Side-chain swaps in a nanobody directed at a Hypocreales protein

The target was a ribosomal protein/NADH dehydrogenase domain-containing protein from Hypocreales, or possibly one domain of it: MSAKFAFAKSLKEVRFLFCQTSEQSAAVRSFLTKQYPAIKQANPNTPILLREAAGTLPKVYARFDFGTEKSQSLEGLSDKQIEDTVSGLVTKA

The starting binder was a 120-residue nanobody (VHH): QVQLQESGGGLVQPGGSLRLSCAASGFTFSTSTLYWVRQAPEKGLEWVSTIIALLGATYYKDSVKGRFTVSRDNAKNTLYLQMNSLKPEDAAQYYCATDAEVGGRAGTYRGQGTQVTVSS

Predicted complex (target, then binder):
């Protein structure tokens, strides 16, 4: 579990965008509620930013060394799919 | 500029209580993720507790659950950690921290810390 979220050394920040109330963001909110402790405990020096925007669809961004940024829509994904998607994004340079 | 200033540390007996405070400025306090980390001698930095306004959630390291309570006061821009039933293993330098975006730059910001000593 904690090894699944061991961030790549080049990762500078992770940002989650979601809506506080929409059904479309419910799985992302659940994922963060359940997994934030494990993620932060494994990566205490990497910023994890949570951004809310009403009506927005859920998305995760990873910013790496040299200005490289990757992102992935989380729309329609289950908790497990979000977990796998986030893990893949943050553990790869 | 982000500023975080911790206070309220001190010496307590096992089983005692302390309330740490963290005065914050230079960023949007009310929507930021705010947390406490600690460092004991010869140990790495250890996450303790986080409060996230946007999720309506507080989180605790397993070993402090039920003993520590994180809270905040947006009117005073102050983060708190109420520490009850303190144990010798809780002795450490405690740092207030935030993961925030300031001037378009994301970062992790920490204060200078406040010392908590638990002695029998």
């Amino acid at each position: 579990m904690s090894a699944k979220f061991a961030f790549a050394k080049s990762l500078k920040e992770v940002r989650f965008l979601f809506c506080q109330t929409s059904e479309q963001s419910a799985a992302v909110r659940s994922f963060l509620t359940k997994q934030y402790p494990a993620i932060k405990q494994a990566n205490p020096n990497t910023p994890i930013l949570l951004r809310e925007a009403a009506g927005t669809l859920p998305k995760v961004y990873a910013r790496f060394d040299f200005g490289t940024e990757k992102s992935q829509s989380l729309e329609g994904l289950s908790d497990k799919q979000i977990e796998d998607t986030v893990s893949g994004l943050v553990t790869k340079a | 500029q982000v500023q975080l200033q911790e206070s309220g540390g001190g010496l307590v007996q096992p089983g005692g209580s302390l309330r740490l405070s963290c005065a914050a400025s230079g960023f949007t306090f009310s929507t930021s993720t705010l947390y406490w980390v600690r460092q004991a001698p010869e140990k790495g930095l250890e996450w303790v507790s986080t409060i996230i306004a946007l999720l309506g959630a507080t989180y605790y390291k397993d070993s402090v659950k039920g003993r520590f309570t994180v809270s905040r006061d947006n009117a005073k821009n102050t983060l708190y950690l109420q520490m009850n039933s303190l144990k010798p293993e809780d002795a450490a330098q405690y740092y207030c921290a935030t993961d925030a975006e300031v001037g378009g730059r994301a970062g992790t910001y920490r204060g200078q810390g406040t010392q908590v000593t638990v002695s029998s």

The site combined the target's helical residues between R29 and Q41, strand residues E13, R15, F18 and I48 to E52, and loop residues Q20, T21 and P44 to P47. The binder met it with its variable loops, CDR1 to CDR3, and part of its framework. Numbering is sequential along each chain and follows no antibody scheme. None of these binders was made or assayed, so all structures and outcomes are computed. Each candidate was built from and compared with the current lead, initially the starting binder.

The first candidate, Y59->N + D99->L, came out with far poorer predicted binding. In the current lead, Y59 of CDR2 lay against target T33, Y36 and P37. D99 of CDR3 formed a salt bridge with target K40, touched P47 and hydrogen-bonded to the I48 backbone. Leucine can supply neither polar interaction, and asparagine offers less surface than tyrosine. Either could have mattered, but the candidate could not be placed reliably on the target.

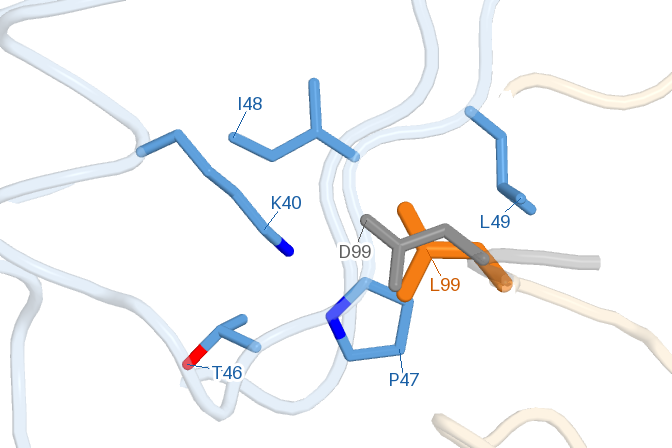
Binder D99->L is overlaid on the earlier pose near target K40, P47 and I48, with the old side chain gray, the new one orange and target residues blue. Throughout, dashed lines are the polar contacts of just the one model drawn; the text follows the consensus of the predictions, so the two can differ.

Once L54->R + D99->L was in the sequence, computed affinity was far lower. Binder L54, in CDR2, had rested on target L50, R51 and E52, with a backbone hydrogen bond to Q20. Again no dependable pose emerged. The recurrence of D99->L cast suspicion on the loss of the aspartate, although an arginine near target R51 may also have been unfavorable.

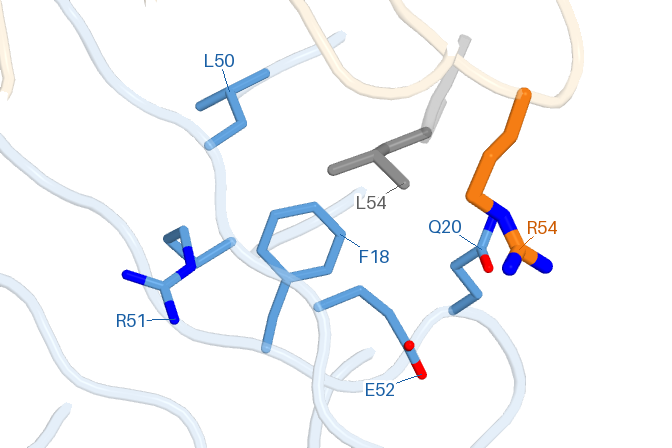
Binder L54->R is overlaid on the earlier pose beside target Q20, L50, R51 and E52.

With D99->Y + T108->W, the binder was expected to bind far less tightly. T108, in CDR3, had only grazed the target loop from P44 to P47. The model was too uncertain to assign new contacts. Plausibly, the loss of the charge facing target K40 was compounded by crowding from the bulky rings.

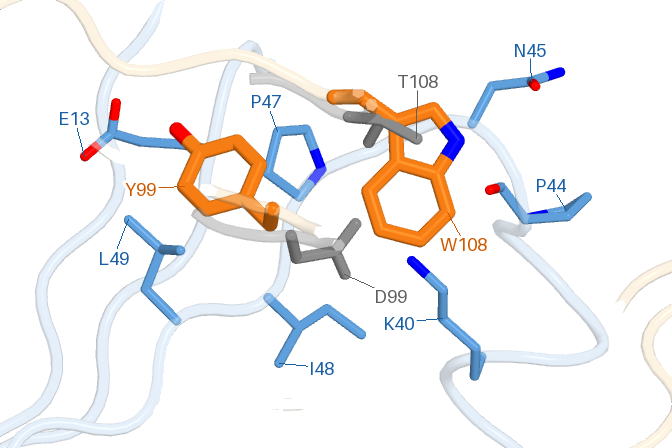
Binder D99->Y + T108->W is overlaid on the earlier pose near target K40, P44, N45 and P47.

Once L54->Y + A106->H was introduced, the nanobody became neither a clearly tighter nor a clearly weaker binder in the prediction. Y54 lay against target Q20 and E52, without leucine's contacts to L50 and R51 or the backbone bond to Q20. In CDR3, H106 kept alanine's contacts with target E13 and L49, reached R15 and hydrogen-bonded to E13. Nearby packing was redistributed, with binder L55 leaving target F18 and L32 and gaining Q20. Gains and losses may have offset each other, and the starting binder remained the current lead.

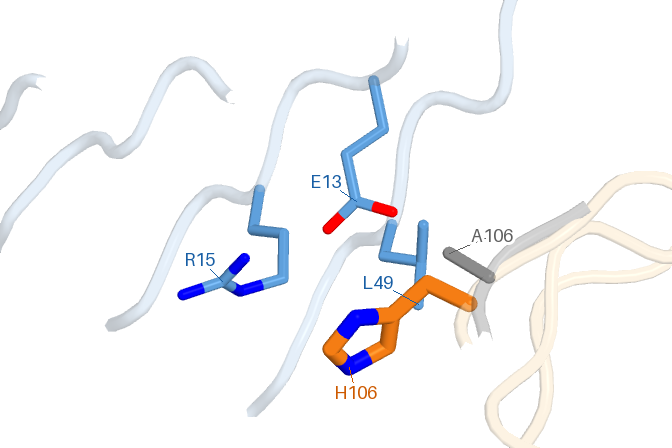
Binder A106->H is shown with target E13, R15 and L49.

Introducing L54->Y + E101->D left predicted binding about the same. Y54 now rested only on target E52. E101, in CDR3, had formed salt bridges with target R15 and R51, whereas the shorter aspartate only skimmed L49 and R51. The contacts did not explain why these losses cost so little. Neither swap was kept.

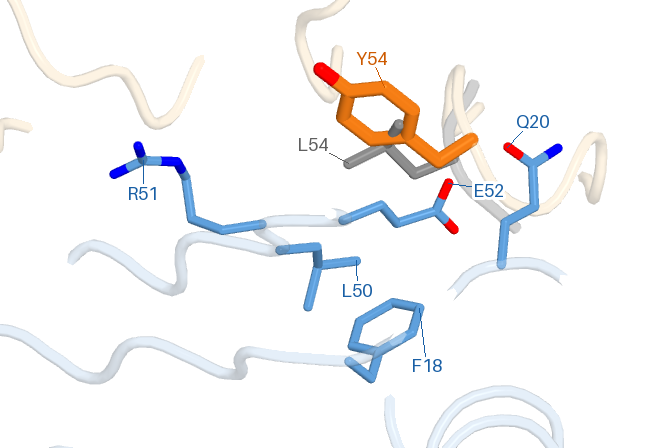
Binder L54->Y is shown with target Q20, L50, R51 and E52.

The result for G104->D + A106->G was improved predicted binding. Neither glycine nor aspartate at CDR3 position 104 had a lasting target contact. Removing the methyl group at 106 reduced packing on target E13 and L49 to a light touch. Elsewhere, binder Y59 gained a hydrogen bond to the target T33 backbone, and binder E101 settled against target L49. Added flexibility or altered charge may have helped the loop seat itself, but the swaps were not tested apart. This candidate became the current lead.

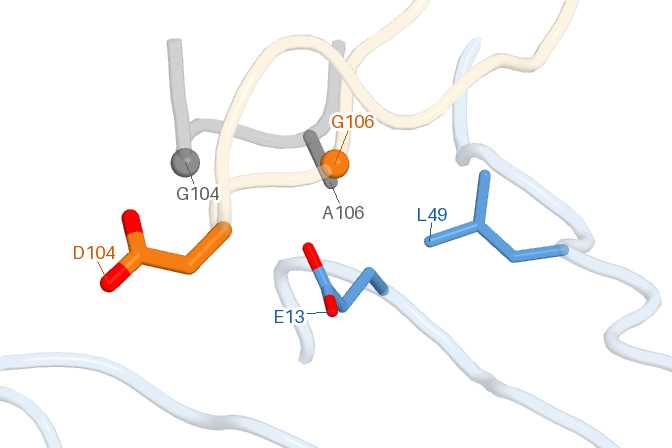
Binder G104->D + A106->G is shown with target E13 and L49.

With L55->I + E101->D in the sequence, modelled affinity was lower. L55 of CDR2 had contacted target F18, R29 and L32, and isoleucine lost R29. This time D101 preserved the salt bridges to target R15 and R51, while its packing moved from L49 to R51. Since E101->D had been tolerated earlier, isoleucine's branching close to the backbone was the likelier cause, though that comparison involved a different background.

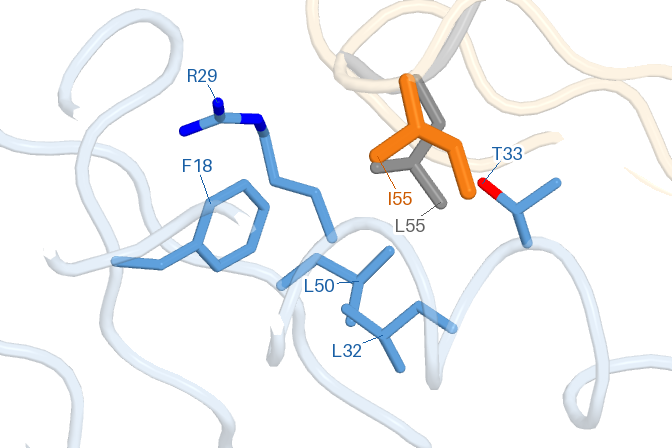
Binder L55->I is shown with target F18, R29 and L32.

With L55->I + D99->E, the binder was predicted to bind far less tightly. I55 made no sustained contact where leucine had met target F18, R29 and L32, and binder Y59 lost its bond to the target T33 backbone. E99 retained the salt bridge to target K40, the P47 contact and the I48 backbone bond, and added packing on I48. Keeping the charge was thus not enough in this pair. The longer side chain may have displaced the binder enough to loosen CDR2.

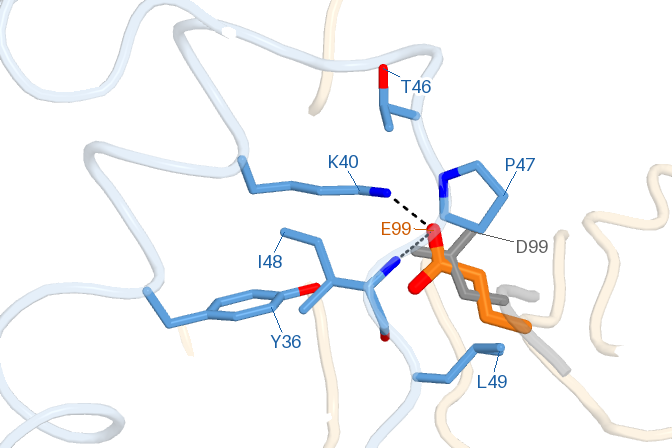
Binder D99->E is shown with target K40, P47 and I48.

Once T58->A + T108->V was introduced, the nanobody became a tighter binder in the model. Position 58, in CDR2, had no persistent target contact before or after. Valine packed against target N45, T46 and P47, which threonine had only brushed. Replacing a hydroxyl with a methyl group probably suited this proline-flanked loop without adding much bulk, although A58 may have contributed indirectly. Binder T33 also gained contact with target Y36, while binder Y35 lost its hydrogen bond to target K40 and binder W47 drew away from P37 and K40. Both swaps were carried forward.

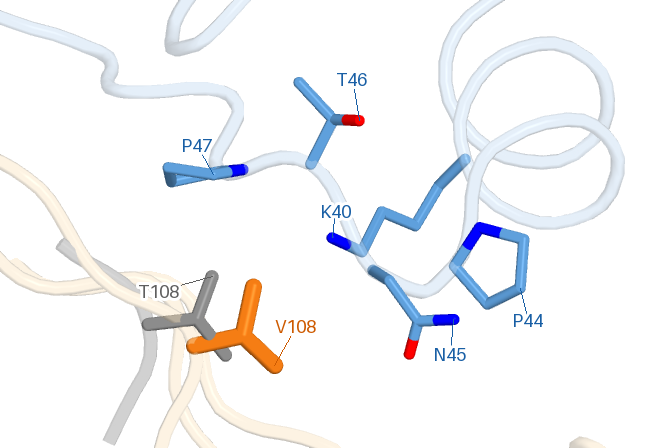
Binder T108->V is shown with target N45, T46 and P47.

Introducing L34->M + I52->L raised predicted binding. In CDR2, I52 had touched target Y36 and L50, whereas leucine lay across F18, L50 and E52 on the strands. Position 34, in CDR1, made no stable target contact with either side chain. Binder Y35 regained its bond to target K40, framework L45 made a backbone bond to target Q41, and framework W47 traded packing on Q41 for Y36. Binder T33 left target Y36, and binder L54 lost its backbone bond to Q20. Leucine's shape may have fitted the strands better, though an internal effect of methionine remained possible. The candidate became the current lead.

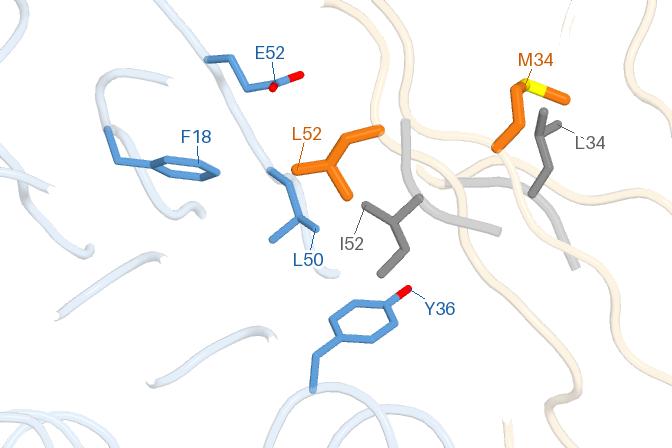
Binder L34->M + I52->L is shown with target F18, Y36, L50 and E52.

For L54->T + V108->S, the prediction was poorer binding. T54 kept the contact with target Q20 and the backbone bond to E52, and exchanged packing on E52 for a further hydrogen bond. S108 scarcely reached target N45, T46 and P47, and framework L45 and R110 lost their bonds to target Q41 and P44, respectively. The result was consistent with a need for nonpolar packing at 108, without isolating it.

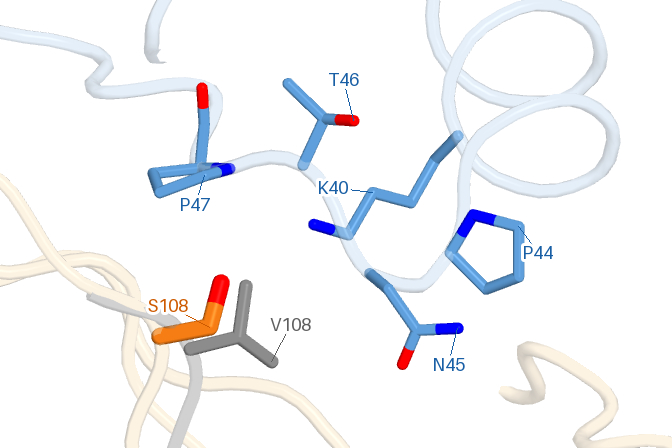
Binder V108->S is shown with target P44, N45, T46 and P47.

Once A53->F + L54->H was in place in CDR2, computed affinity was lower. F53 retained alanine's backbone bond to target E52 and added packing there. H54 still touched target Q20 but gave up leucine's packing and backbone bond with E52. The added ring at 53 apparently did not compensate, or was itself a burden.

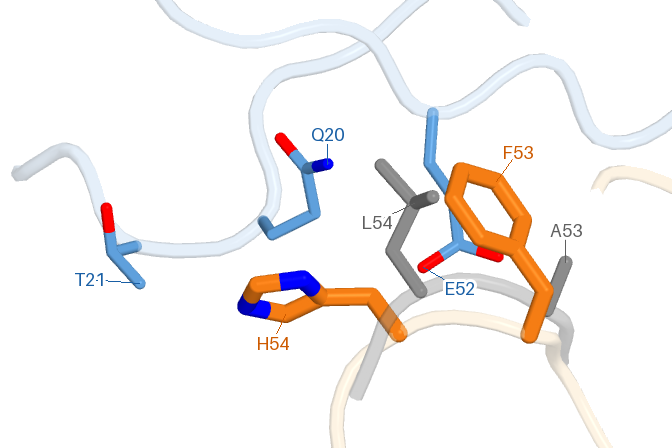
Binder A53->F + L54->H is shown with target Q20, T21 and E52.

With T33->F + L55->Y, the binder was expected to bind less tightly. Binder T33, in CDR1, had only grazed target L50, while phenylalanine covered L49 and L50. Y55 extended leucine's contact with target Q20 to T21. These additions did not account for the decline, though the rings may have introduced strain, and binder E101 now pressed against the like-charged target E13.

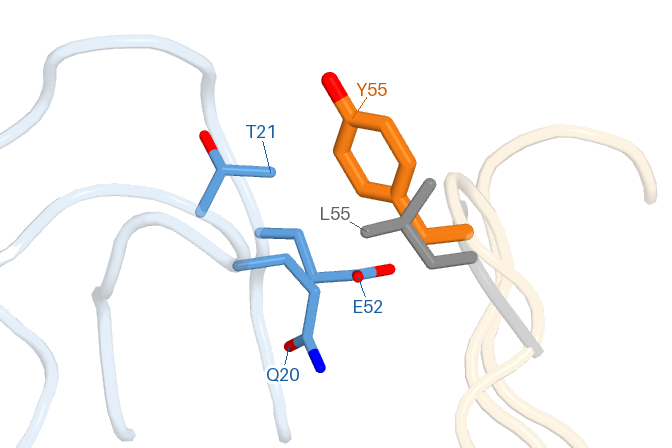
Binder L55->Y is shown with target Q20, T21 and E52.

After T33->M + E101->Y was introduced, the modelled binder was about as tight as before. M33 reached target Y36, L49 and L50, well beyond threonine's light contact. Y101 gave up the salt bridges to target R15 and R51 but removed the repulsion with E13. It hydrogen-bonded to E13 and R15 and packed against those residues, L49 and R51. This looked like an even exchange, and the current lead was retained.

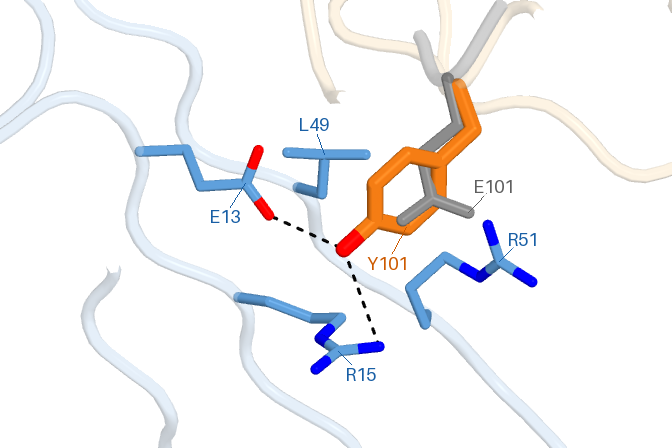
Binder E101->Y is shown with target E13, R15, L49 and R51.

Introducing Y35->H + G107->P sharply lowered predicted binding. Y35 of CDR1 had lain against target K40 and hydrogen-bonded to it, whereas histidine only brushed Y36. P107, in CDR3, made firmer contact with target P47 than glycine had. The binder shifted on the target, losing the salt bridge from its D99 to K40 and the backbone bonds from its L45 and W47 to Q41. The shorter ring, the stiffer proline backbone or both could have caused the movement.

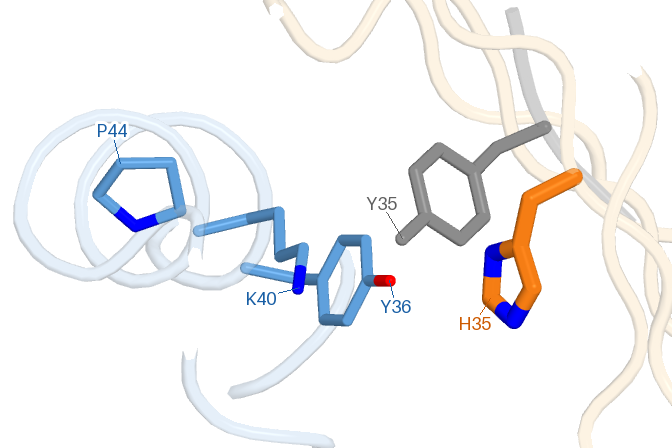
Binder Y35->H is shown with target Y36, K40 and P44.

The outcome for L52->I + R105->I was far poorer predicted binding. Restoring isoleucine at 52 kept the contacts with target L50 and E52 but lost F18. Position 105, in CDR3, hardly touched target E13 in either form, while binder E101 came to rest against E13. The loss of F18 supported a preference for leucine at 52, but removing a positive charge near these acidic residues may also have hurt.

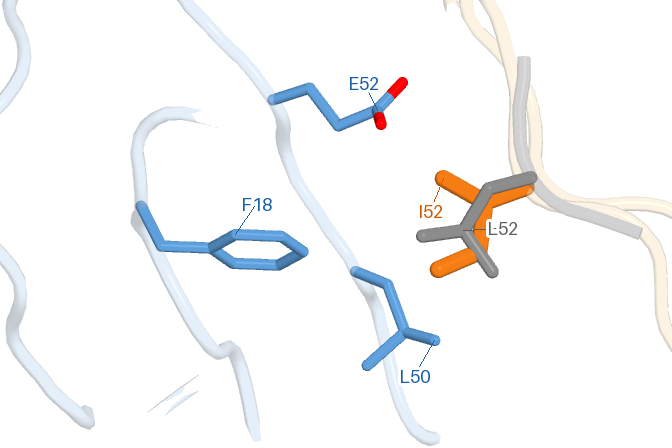
Binder L52->I is shown with target F18, L50 and E52.

The best design overall carried L34->M + I52->L + T58->A + G104->D + A106->G + T108->V. It was predicted to bind far better than the starting binder, and its interface was modelled with confidence.

Its sequence was: QVQLQESGGGLVQPGGSLRLSCAASGFTFSTSTMYWVRQAPEKGLEWVSTILALLGAAYYKDSVKGRFTVSRDNAKNTLYLQMNSLKPEDAAQYYCATDAEVGDRGGVYRGQGTQVTVSS

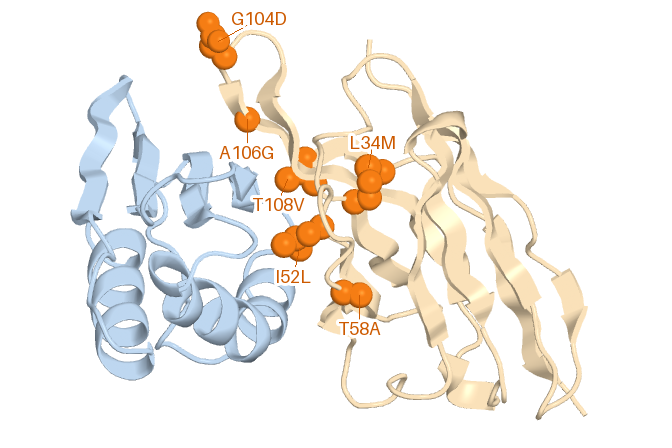
The final complex is shown with the target pale blue, the binder pale orange and the side chains that differ from the start as orange spheres.

Overall, the predictions favored a binder that held target K40 with a short acidic side chain at 99 and a tyrosine at 35. Every candidate that altered either fared far worse, even with glutamate at 99, although each carried a second swap. Binder W47, T50 and Y59 covered the helical surface around target Y36. On either side, the favored residues were nonpolar and modest in size: leucine at 52 against target F18 and L50, and valine at 108 against N45 to P47.

Binder position 101 appeared more permissive, accepting glutamate or tyrosine opposite target R15 and R51, with mixed results for aspartate. Position 54 accepted leucine or tyrosine, and D104 with G106 was favored as a pair. The predictions argued against candidates with isoleucine or tyrosine at 55, threonine or histidine at 54, phenylalanine at 33 or 53, proline at 107, or serine or tryptophan at 108. They favored small adjustments of shape around an intact K40 site over adding bulk to gain contact.